Researcher: The target is a bacterial long-chain-fatty-acid–CoA ligase, possibly just one domain of it: MYGMTESSPFNTISTIRSHLRDLPLEKQYRLKAKAGYPMIGCEVKVVNEYGDEVPYDGKTIGEVIIRSNNVMKGYWKNPEATMEAIRNGWLYTGDMGTVDEYGYIDIVDRKKDIIISGGENISSIEVEGVLYEHPAVLEAAVIAAPHEKWGETPHAFVVVRPGHEVTEEELIAFSREKLAHFKAITGVMFVDALPKTASGKIQKVHLRKQYWDSVGKTGRYVN

The starting binder is a nanobody: QVQLVESGGGLVQAGGSLRLSCAASGSIKNIFAMGWYRQAPGKQRELVATIIYDGRANYADSVKGRFTISRDNAKNTVYLQMNSLKPEDTAVYYCRHNKFGRGEFKEYWGQGTQVTVSS

Predicted complex (target, then binder):
Amino acid sequence: MYGMTESSPFNTISTIRSHLRDLPLEKQYRLKAKAGYPMIGCEVKVVNEYGDEVPYDGKTIGEVIIRSNNVMKGYWKNPEATMEAIRNGWLYTGDMGTVDEYGYIDIVDRKKDIIISGGENISSIEVEGVLYEHPAVLEAAVIAAPHEKWGETPHAFVVVRPGHEVTEEELIAFSREKLAHFKAITGVMFVDALPKTASGKIQKVHLRKQYWDSVGKTGRYVN
Amino acid sequence: QVQLVESGGGLVQAGGSLRLSCAASGSIKNIFAMGWYRQAPGKQRELVATIIYDGRANYADSVKGRFTISRDNAKNTVYLQMNSLKPEDTAVYYCRHNKFGRGEFKEYWGQGTQVTVSS
Repeated sequence: MYGMTESSPFNTISTIRSHLRDLPLEKQYRLKAKAGYPMIGCEVKVVNEYGDEVPYDGKTIGEVIIRSNNVMKGYWKNPEATMEAIRNGWLYTGDMGTVDEYGYIDIVDRKKDIIISGGENISSIEVEGVLYEHPAVLEAAVIAAPHEKWGETPHAFVVVRPGHEVTEEELIAFSREKLAHFKAITGVMFVDALPKTASGKIQKVHLRKQYWDSVGKTGRYVN
Repeated sequence: QVQLVESGGGLVQAGGSLRLSCAASGSIKNIFAMGWYRQAPGKQRELVATIIYDGRANYADSVKGRFTISRDNAKNTVYLQMNSLKPEDTAVYYCRHNKFGRGEFKEYWGQGTQVTVSS
């Protein structure tokens, strides 16, 4: 949770990037208000694997990093875990996002759930959203599966709605129709239920680990 | 429950061949992956070969080109064809199935079959 706020679904992270501070105050206020950013002195960036800010194009996915007084409080309360996540004074949140031309950050996935196919970052949540549009899909989870040519590709685990039928080939074709070609799923396993936490959240890390273990490989960033 | 019974192990001279079989019985629907692992004395168990539900196979580098994993769905049996055997292939070979059911993966292991390759 960004800023270590734990109880509110209305807390979101937004910031004005240093390069955008020259915008008129009206635009800066609108950017902050849209993102719901609650804290003075909190700075948020989206960076690539080299630590450089991603383009402000609303498309390029990078990791969300933060710097604030709350990061320092987290350090004193749990210094071992906080130290592992902090680099050069920034907390690496493990969440992935994009930055639009106005500096608004859209959170698109968790780092461990992102799919890297042919060097492109794919949001597992976006792919799942498309699968949920299919009338036969009750539940879906999309993970990064190993692929000989592309490194990783999206793979789905799907619970079929009672009284409905769908094939793997049909769902693959459906995803190709509704997503950019490189984001389409390359396989489907049909299952009776998805692994869930006590709160009902789907445990995609469990599916991914078991897939990679079964093919004798270790996936990226298992944390 | 899934029960796995391995067979086909034994003593063979270097350069020879063996075919291991693993027969599965019980509740065998929704098997995600089937595979062979081995453990030599004093060493940790290591992956030899796997085959997943869609037929893709994966092999340890040490056995590529010599070993072939395959399955017969009608008999619920997975095979490991081992050719050009070397003394370093000597180990207990274990069959493993990984079943996905009721929202979680559950692994099942056989009792193992000894393979001994003499020089």

Where does it sit?

Modeller: Against the target's helical stretch around Leu207, Gln210, Tyr211, Ser214 and Val215, neighbouring strands bearing His155, Phe157 and Met189, and the loop from Val191 to Pro195. Numbering is sequential along each chain, not an antibody scheme. Every structure and verdict here comes from computation, with no affinity measured.

Researcher: Take the binder's CDR2 mutations Thr50 to Ile, Tyr53 to Phe and Asn58 to Tyr. Thr50 hydrogen-bonds to the target's Ser214 backbone and Asn58 to its Val215 backbone. Tyr53 lies against His155, Val188 and Met189, bonding to His155 and the Val188 backbone. What happens?

Modeller: This variant is predicted to bind far worse, with no reliable placement. Losing the Thr50 and Tyr53 hydroxyls may cost hydrogen bonds, but no single mutation can be blamed. The starting sequence remains the working design.

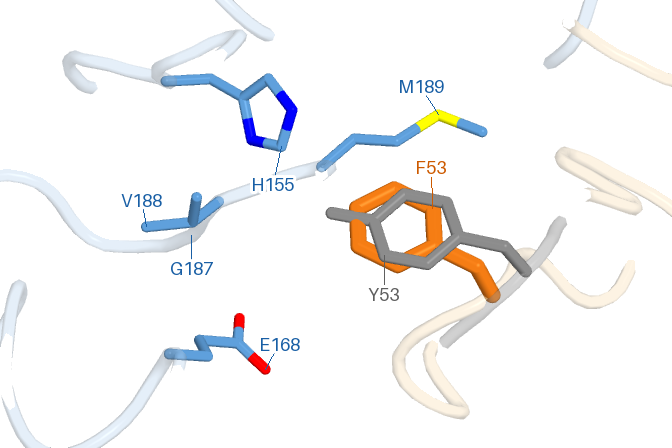
Tyr53 to Phe near target His155, Val188 and Met189, with the old side chain gray, the new one orange and target residues blue. Each close-up shows one of several predicted models, with close polar atoms joined by dashes; only those that persist from model to model count as bonds in the text.

Researcher: What about Phe32 to Leu, Asn58 to Val and Asn98 to Leu? Phe32, in CDR1, rests on target Met189, Tyr211 and Ser214. Asn58 bonds to the Val215 backbone, and Asn98, in CDR3, to Gln210 and Ser214.

Modeller: The modelled interface deteriorates sharply, and the binding position becomes uncertain. An aromatic ring and both amides disappear together, so the cause is unresolved. None is kept.

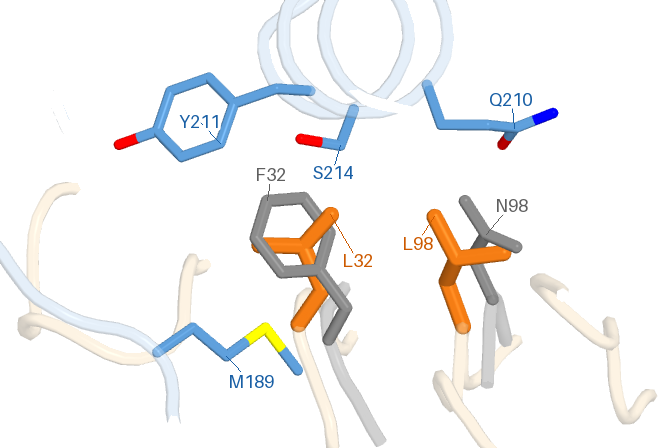
Phe32 to Leu and Asn98 to Leu beside target Met189, Gln210, Tyr211 and Ser214.

Researcher: And Arg56 to Tyr, Asn58 to Ser and Phe105 to Met? Arg56 hydrogen-bonds to target Tyr211, Asn58 meets Val215, and Phe105 covers Phe157, Leu207 and Gln210.

Modeller: Far inferior by the score, without a dependable arrangement. Losing arginine's reach or phenylalanine's flat face could matter, as could the shorter serine. The working design stands.

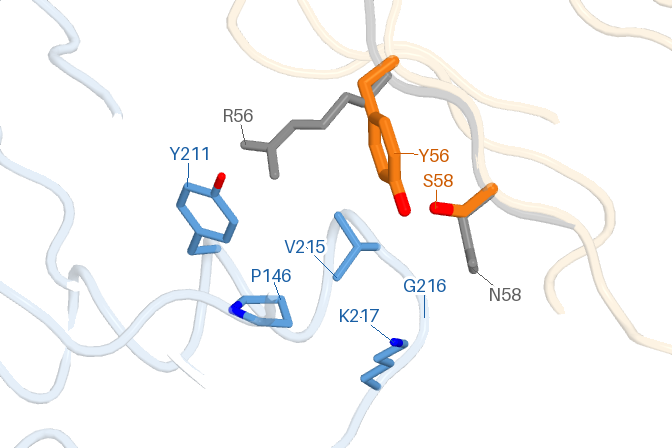
Arg56 to Tyr and Asn58 to Ser, overlaid on the earlier design's pose, near target Tyr211, Val215 and Gly216.

Researcher: Suppose only Phe32 changes, to Tyr, where it meets target Met189, Tyr211 and Ser214.

Modeller: That is predicted to impair binding severely, and no trustworthy complex emerges. The only addition is a hydroxyl, which suggests this spot lacks room or a bonding partner for it. Phe32 stays.

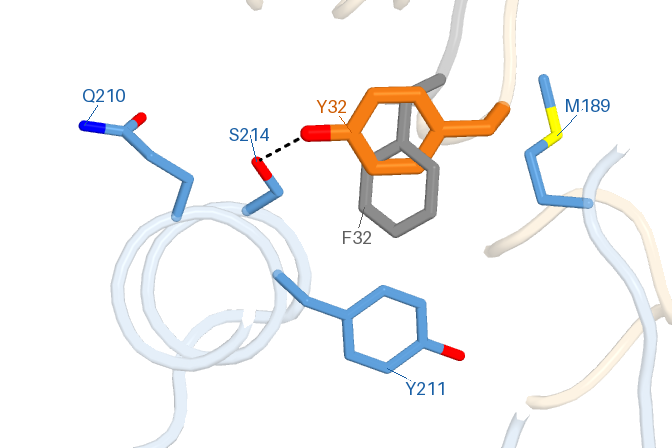
Phe32 to Tyr among target Met189, Gln210, Tyr211 and Ser214.

Researcher: How about Asn58 to Tyr alone? The asparagine touches target Val215 and bonds to its backbone.

Modeller: The modelled interface improves greatly, and this becomes the working design. Tyr58 gives up the hydrogen bond but lies against Val215, which the binder's Leu47 and Thr50 now contact too. Enclosing that nonpolar side chain plausibly outweighs both the lost bond and a new approach between like charges, binder Asp54 and target Glu168. The earlier setback involving Tyr58 therefore probably came from its companions.

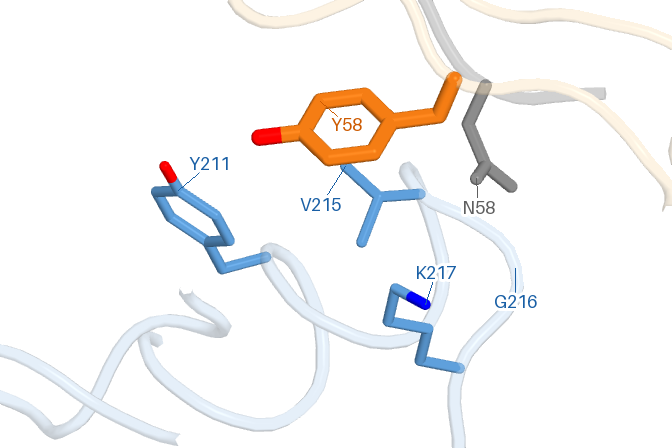
Asn58 to Tyr beside target Tyr211, Val215, Gly216 and Lys217.

Researcher: From there, consider Ile52 to Tyr, Arg102 to Leu and Gly103 to Ile. Ile52 grazes target Tyr211 and Val215, Arg102 brushes Asp192 and Ala193, and Gly103 makes a backbone-to-backbone hydrogen bond with Ala193.

Modeller: The variant is predicted to bind much worse and cannot be placed with confidence, so it is dropped. Glycine allows backbone shapes that isoleucine resists, and tyrosine may crowd position 52, though neither explanation is isolated.

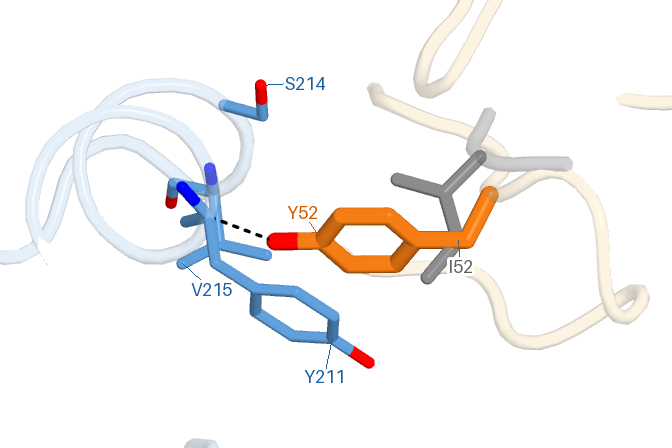
Ile52 to Tyr near target Tyr211, Ser214 and Val215.

Researcher: What of Ile31 to Phe, Tyr58 to Val and Phe100 to Tyr? Ile31 skims target Met189, Tyr58 rests on Val215, and Phe100 contacts Phe157, Val191, Pro195 and Leu207.

Modeller: It is about level by the score, so the working design is unchanged. Phe31 still only skims Met189, and Val58 keeps the Val215 contact. Tyr100 retains Val191 and Leu207 and bonds to the Ala193 backbone. Elsewhere, the binder's Arg102 gains a backbone hydrogen bond while Asn30 and Thr50 lose their bonds. Gains and losses may cancel.

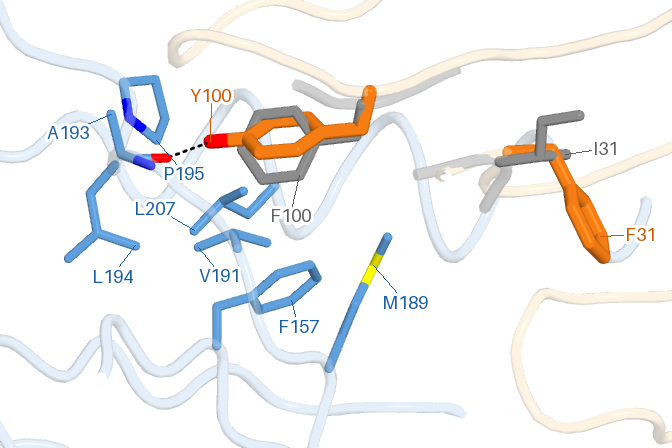
Phe100 to Tyr and Ile31 to Phe, with target Met189, Val191, Ala193 and Leu207.

Researcher: And Phe32 to Met? In the working design, that ring touches target Phe157, Met189, Tyr211 and Ser214.

Modeller: The modelled interface deteriorates, though the complex still forms. Met32 keeps Phe157, Met189 and Tyr211 and reaches Gln210, but loses Ser214, while the binder's Leu47 slips off Val215. A flexible chain probably fills this space less well than a rigid ring. Phe32 is retained.

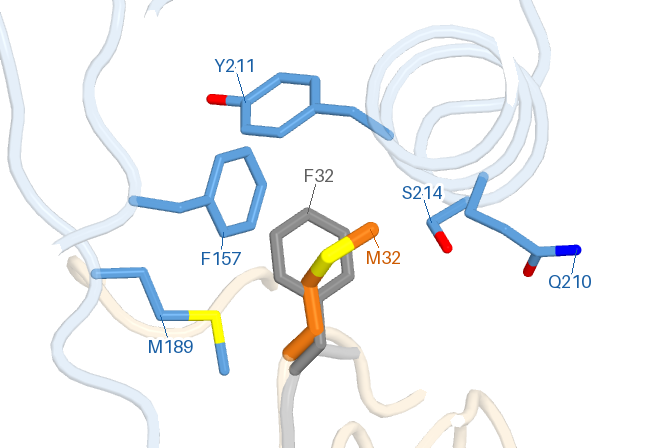
Phe32 to Met among target Phe157, Met189, Gln210, Tyr211 and Ser214.

Researcher: Take Asn30 to Val, Ile52 to Met and Phe105 to Tyr. Asn30 hydrogen-bonds to target Asp192, Ile52 lightly contacts Tyr211 and Val215, and Phe105 sits on Leu207 and Gln210.

Modeller: Together they are predicted to impair binding heavily, leaving the nanobody's position in doubt. A hydroxyl near Leu207 might be unwelcome, but either other mutation could be responsible. None carries forward.

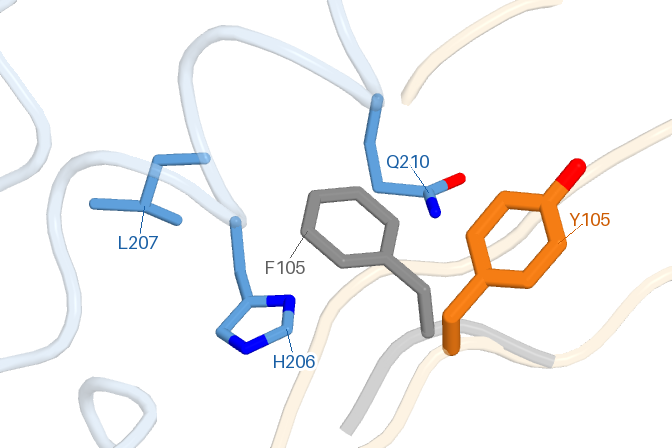
Phe105 to Tyr beside target His206, Leu207 and Gln210.

Researcher: What about Phe32 to Tyr with Thr50 to Ser and Gly103 to Ile? Phe32 sits among target Phe157, Met189, Tyr211 and Ser214. Thr50 touches Val215 and bonds to the Ser214 backbone, and Gly103 bonds to Ala193.

Modeller: This one is far inferior by the score, with no credible docking, and is discarded. Tyr32 alone was disruptive in the starting design, so it may suffice here, which leaves little to conclude about the others.

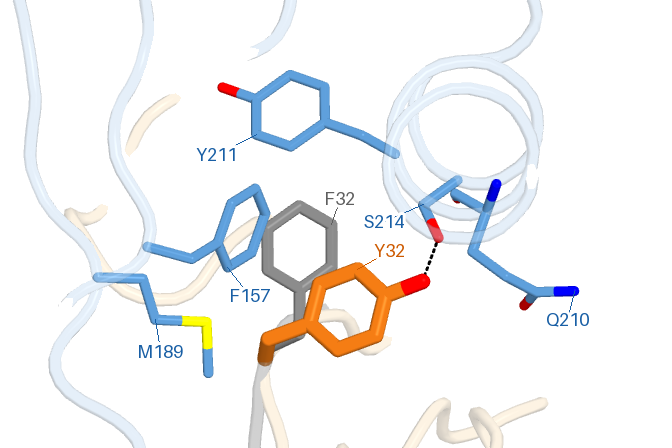
Phe32 to Tyr with target Phe157, Met189, Gln210, Tyr211 and Ser214.

Researcher: And Phe100 to Arg by itself, at its contact with target Phe157, Val191, Pro195 and Leu207?

Modeller: It is predicted to bind far worse, and no convincing placement remains. Those neighbours are all nonpolar, so burying a charge is probably costly. Tyrosine, tolerated here in combination, kept a neutral aromatic ring. Phe100 stays.

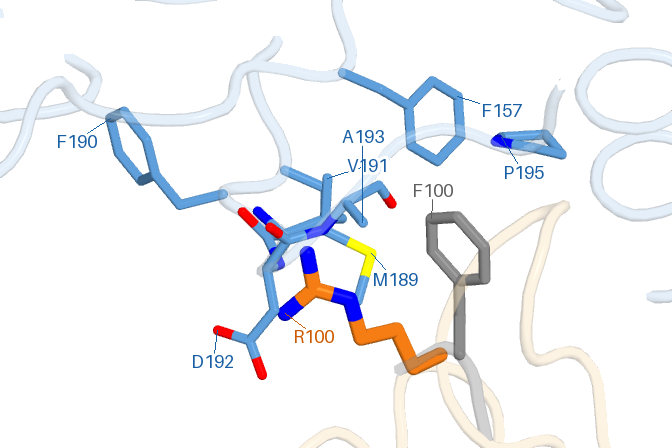
Phe100 to Arg, overlaid on the earlier design's pose, near target Phe157, Val191, Asp192 and Pro195.

Researcher: Consider Asn30 to Gly, Ile52 to Leu and Asn98 to Val. Asn30 bonds to target Asp192, Ile52 grazes Tyr211 and Val215, and Asn98 bonds to Gln210 and Ser214.

Modeller: The modelled interface improves, making this the working design. Leu52 settles against Tyr211 and Val215, Val98 rests on Gln210, and Gly30 just brushes Met189. Both asparagines' hydrogen bonds go, and Phe100 leaves Phe157, but the binder's Arg102 gains a backbone bond to Asp192. Closer nonpolar fit may explain the gain, though the credit belongs to the set.

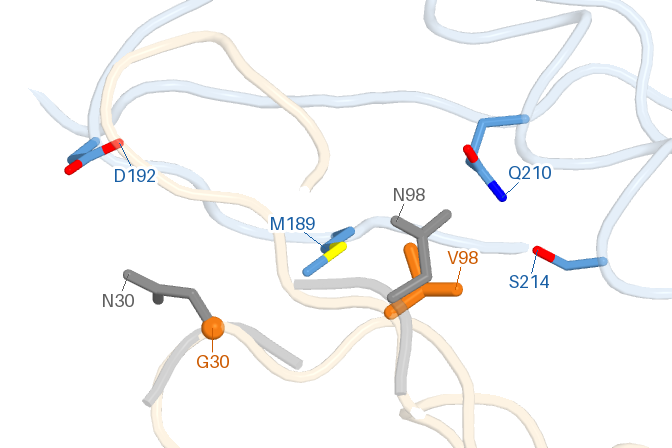
Asn98 to Val and Asn30 to Gly, with target Met189, Asp192, Gln210 and Ser214.

Researcher: On that design, what about Phe32 to Tyr, Leu52 to Asn and Tyr53 to Phe? Phe32 touches target Phe157, Met189, Gln210, Tyr211 and Ser214. Leu52 meets Tyr211 and Val215, and Tyr53 bonds to His155 and the Val188 backbone.

Modeller: The modelled interface deteriorates drastically, with no well-defined complex, so none is adopted. Tyr32 is again a suspect, although making position 52 polar or removing Tyr53's hydroxyl could contribute.

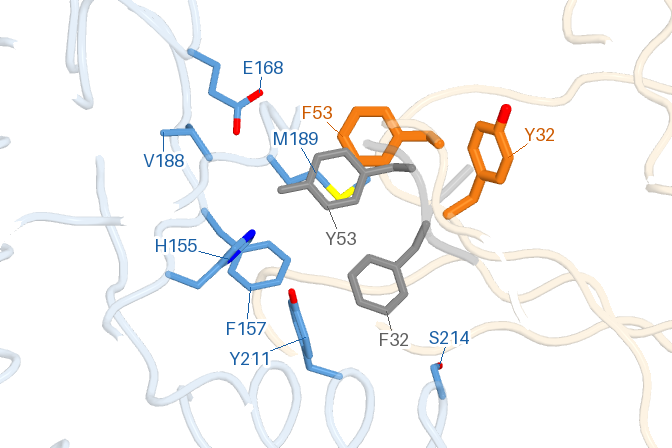
Phe32 to Tyr and Tyr53 to Phe, overlaid on the earlier design's pose, near target His155, Phe157, Met189 and Tyr211.

Researcher: And Glu104 to Thr? That CDR3 glutamate has no consistent contact with the target.

Modeller: Predicted binding is essentially unchanged. Threonine makes no lasting contact either, which probably explains the indifference. Glu104 remains.

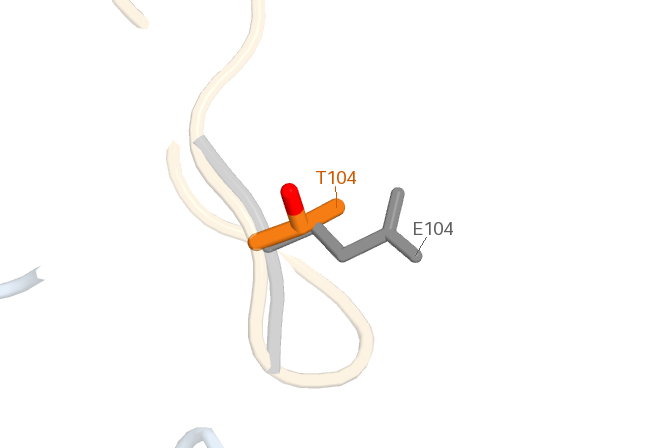
Glu104 to Thr, with no target residue near enough to be drawn.

Researcher: Which design is best overall?

Modeller: The one carrying Asn30 to Gly, Ile52 to Leu, Asn58 to Tyr and Asn98 to Val. It has a confidently modelled interface and is predicted to bind far better than the start: QVQLVESGGGLVQAGGSLRLSCAASGSIKGIFAMGWYRQAPGKQRELVATILYDGRAYYADSVKGRFTISRDNAKNTVYLQMNSLKPEDTAVYYCRHVKFGRGEFKEYWGQGTQVTVSS

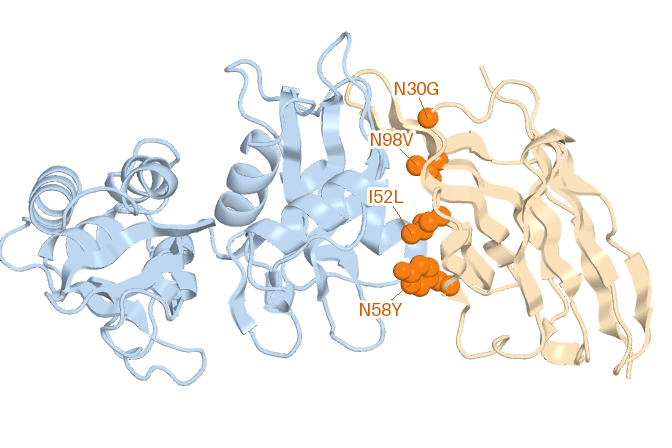
The whole final complex, with the target pale blue, the binder pale orange and side chains that differ from the start as orange spheres.

Researcher: So what does this target want from a binder?

Modeller: The predictions favor close nonpolar contact, supported by hydrogen bonds. The binder's position 32 prefers phenylalanine between target Phe157, Met189 and the helix. Position 100 suits a neutral aromatic against Val191 and Leu207. Position 58 favors a side chain that covers Val215, with tyrosine the clearest gain and valine tolerated in one combination. Leu52 and Val98 fit against the helix, with support only as a set with Gly30.

The best design also keeps Phe105 on Leu207, and hydrogen bonds from Tyr53 to His155 and Val188, Thr50 to Ser214 and Arg56 to Tyr211, although none of these binder residues was varied alone. The predictions argue against tyrosine or methionine at 32 and arginine at 100, and more tentatively against replacing Gly103 with isoleucine.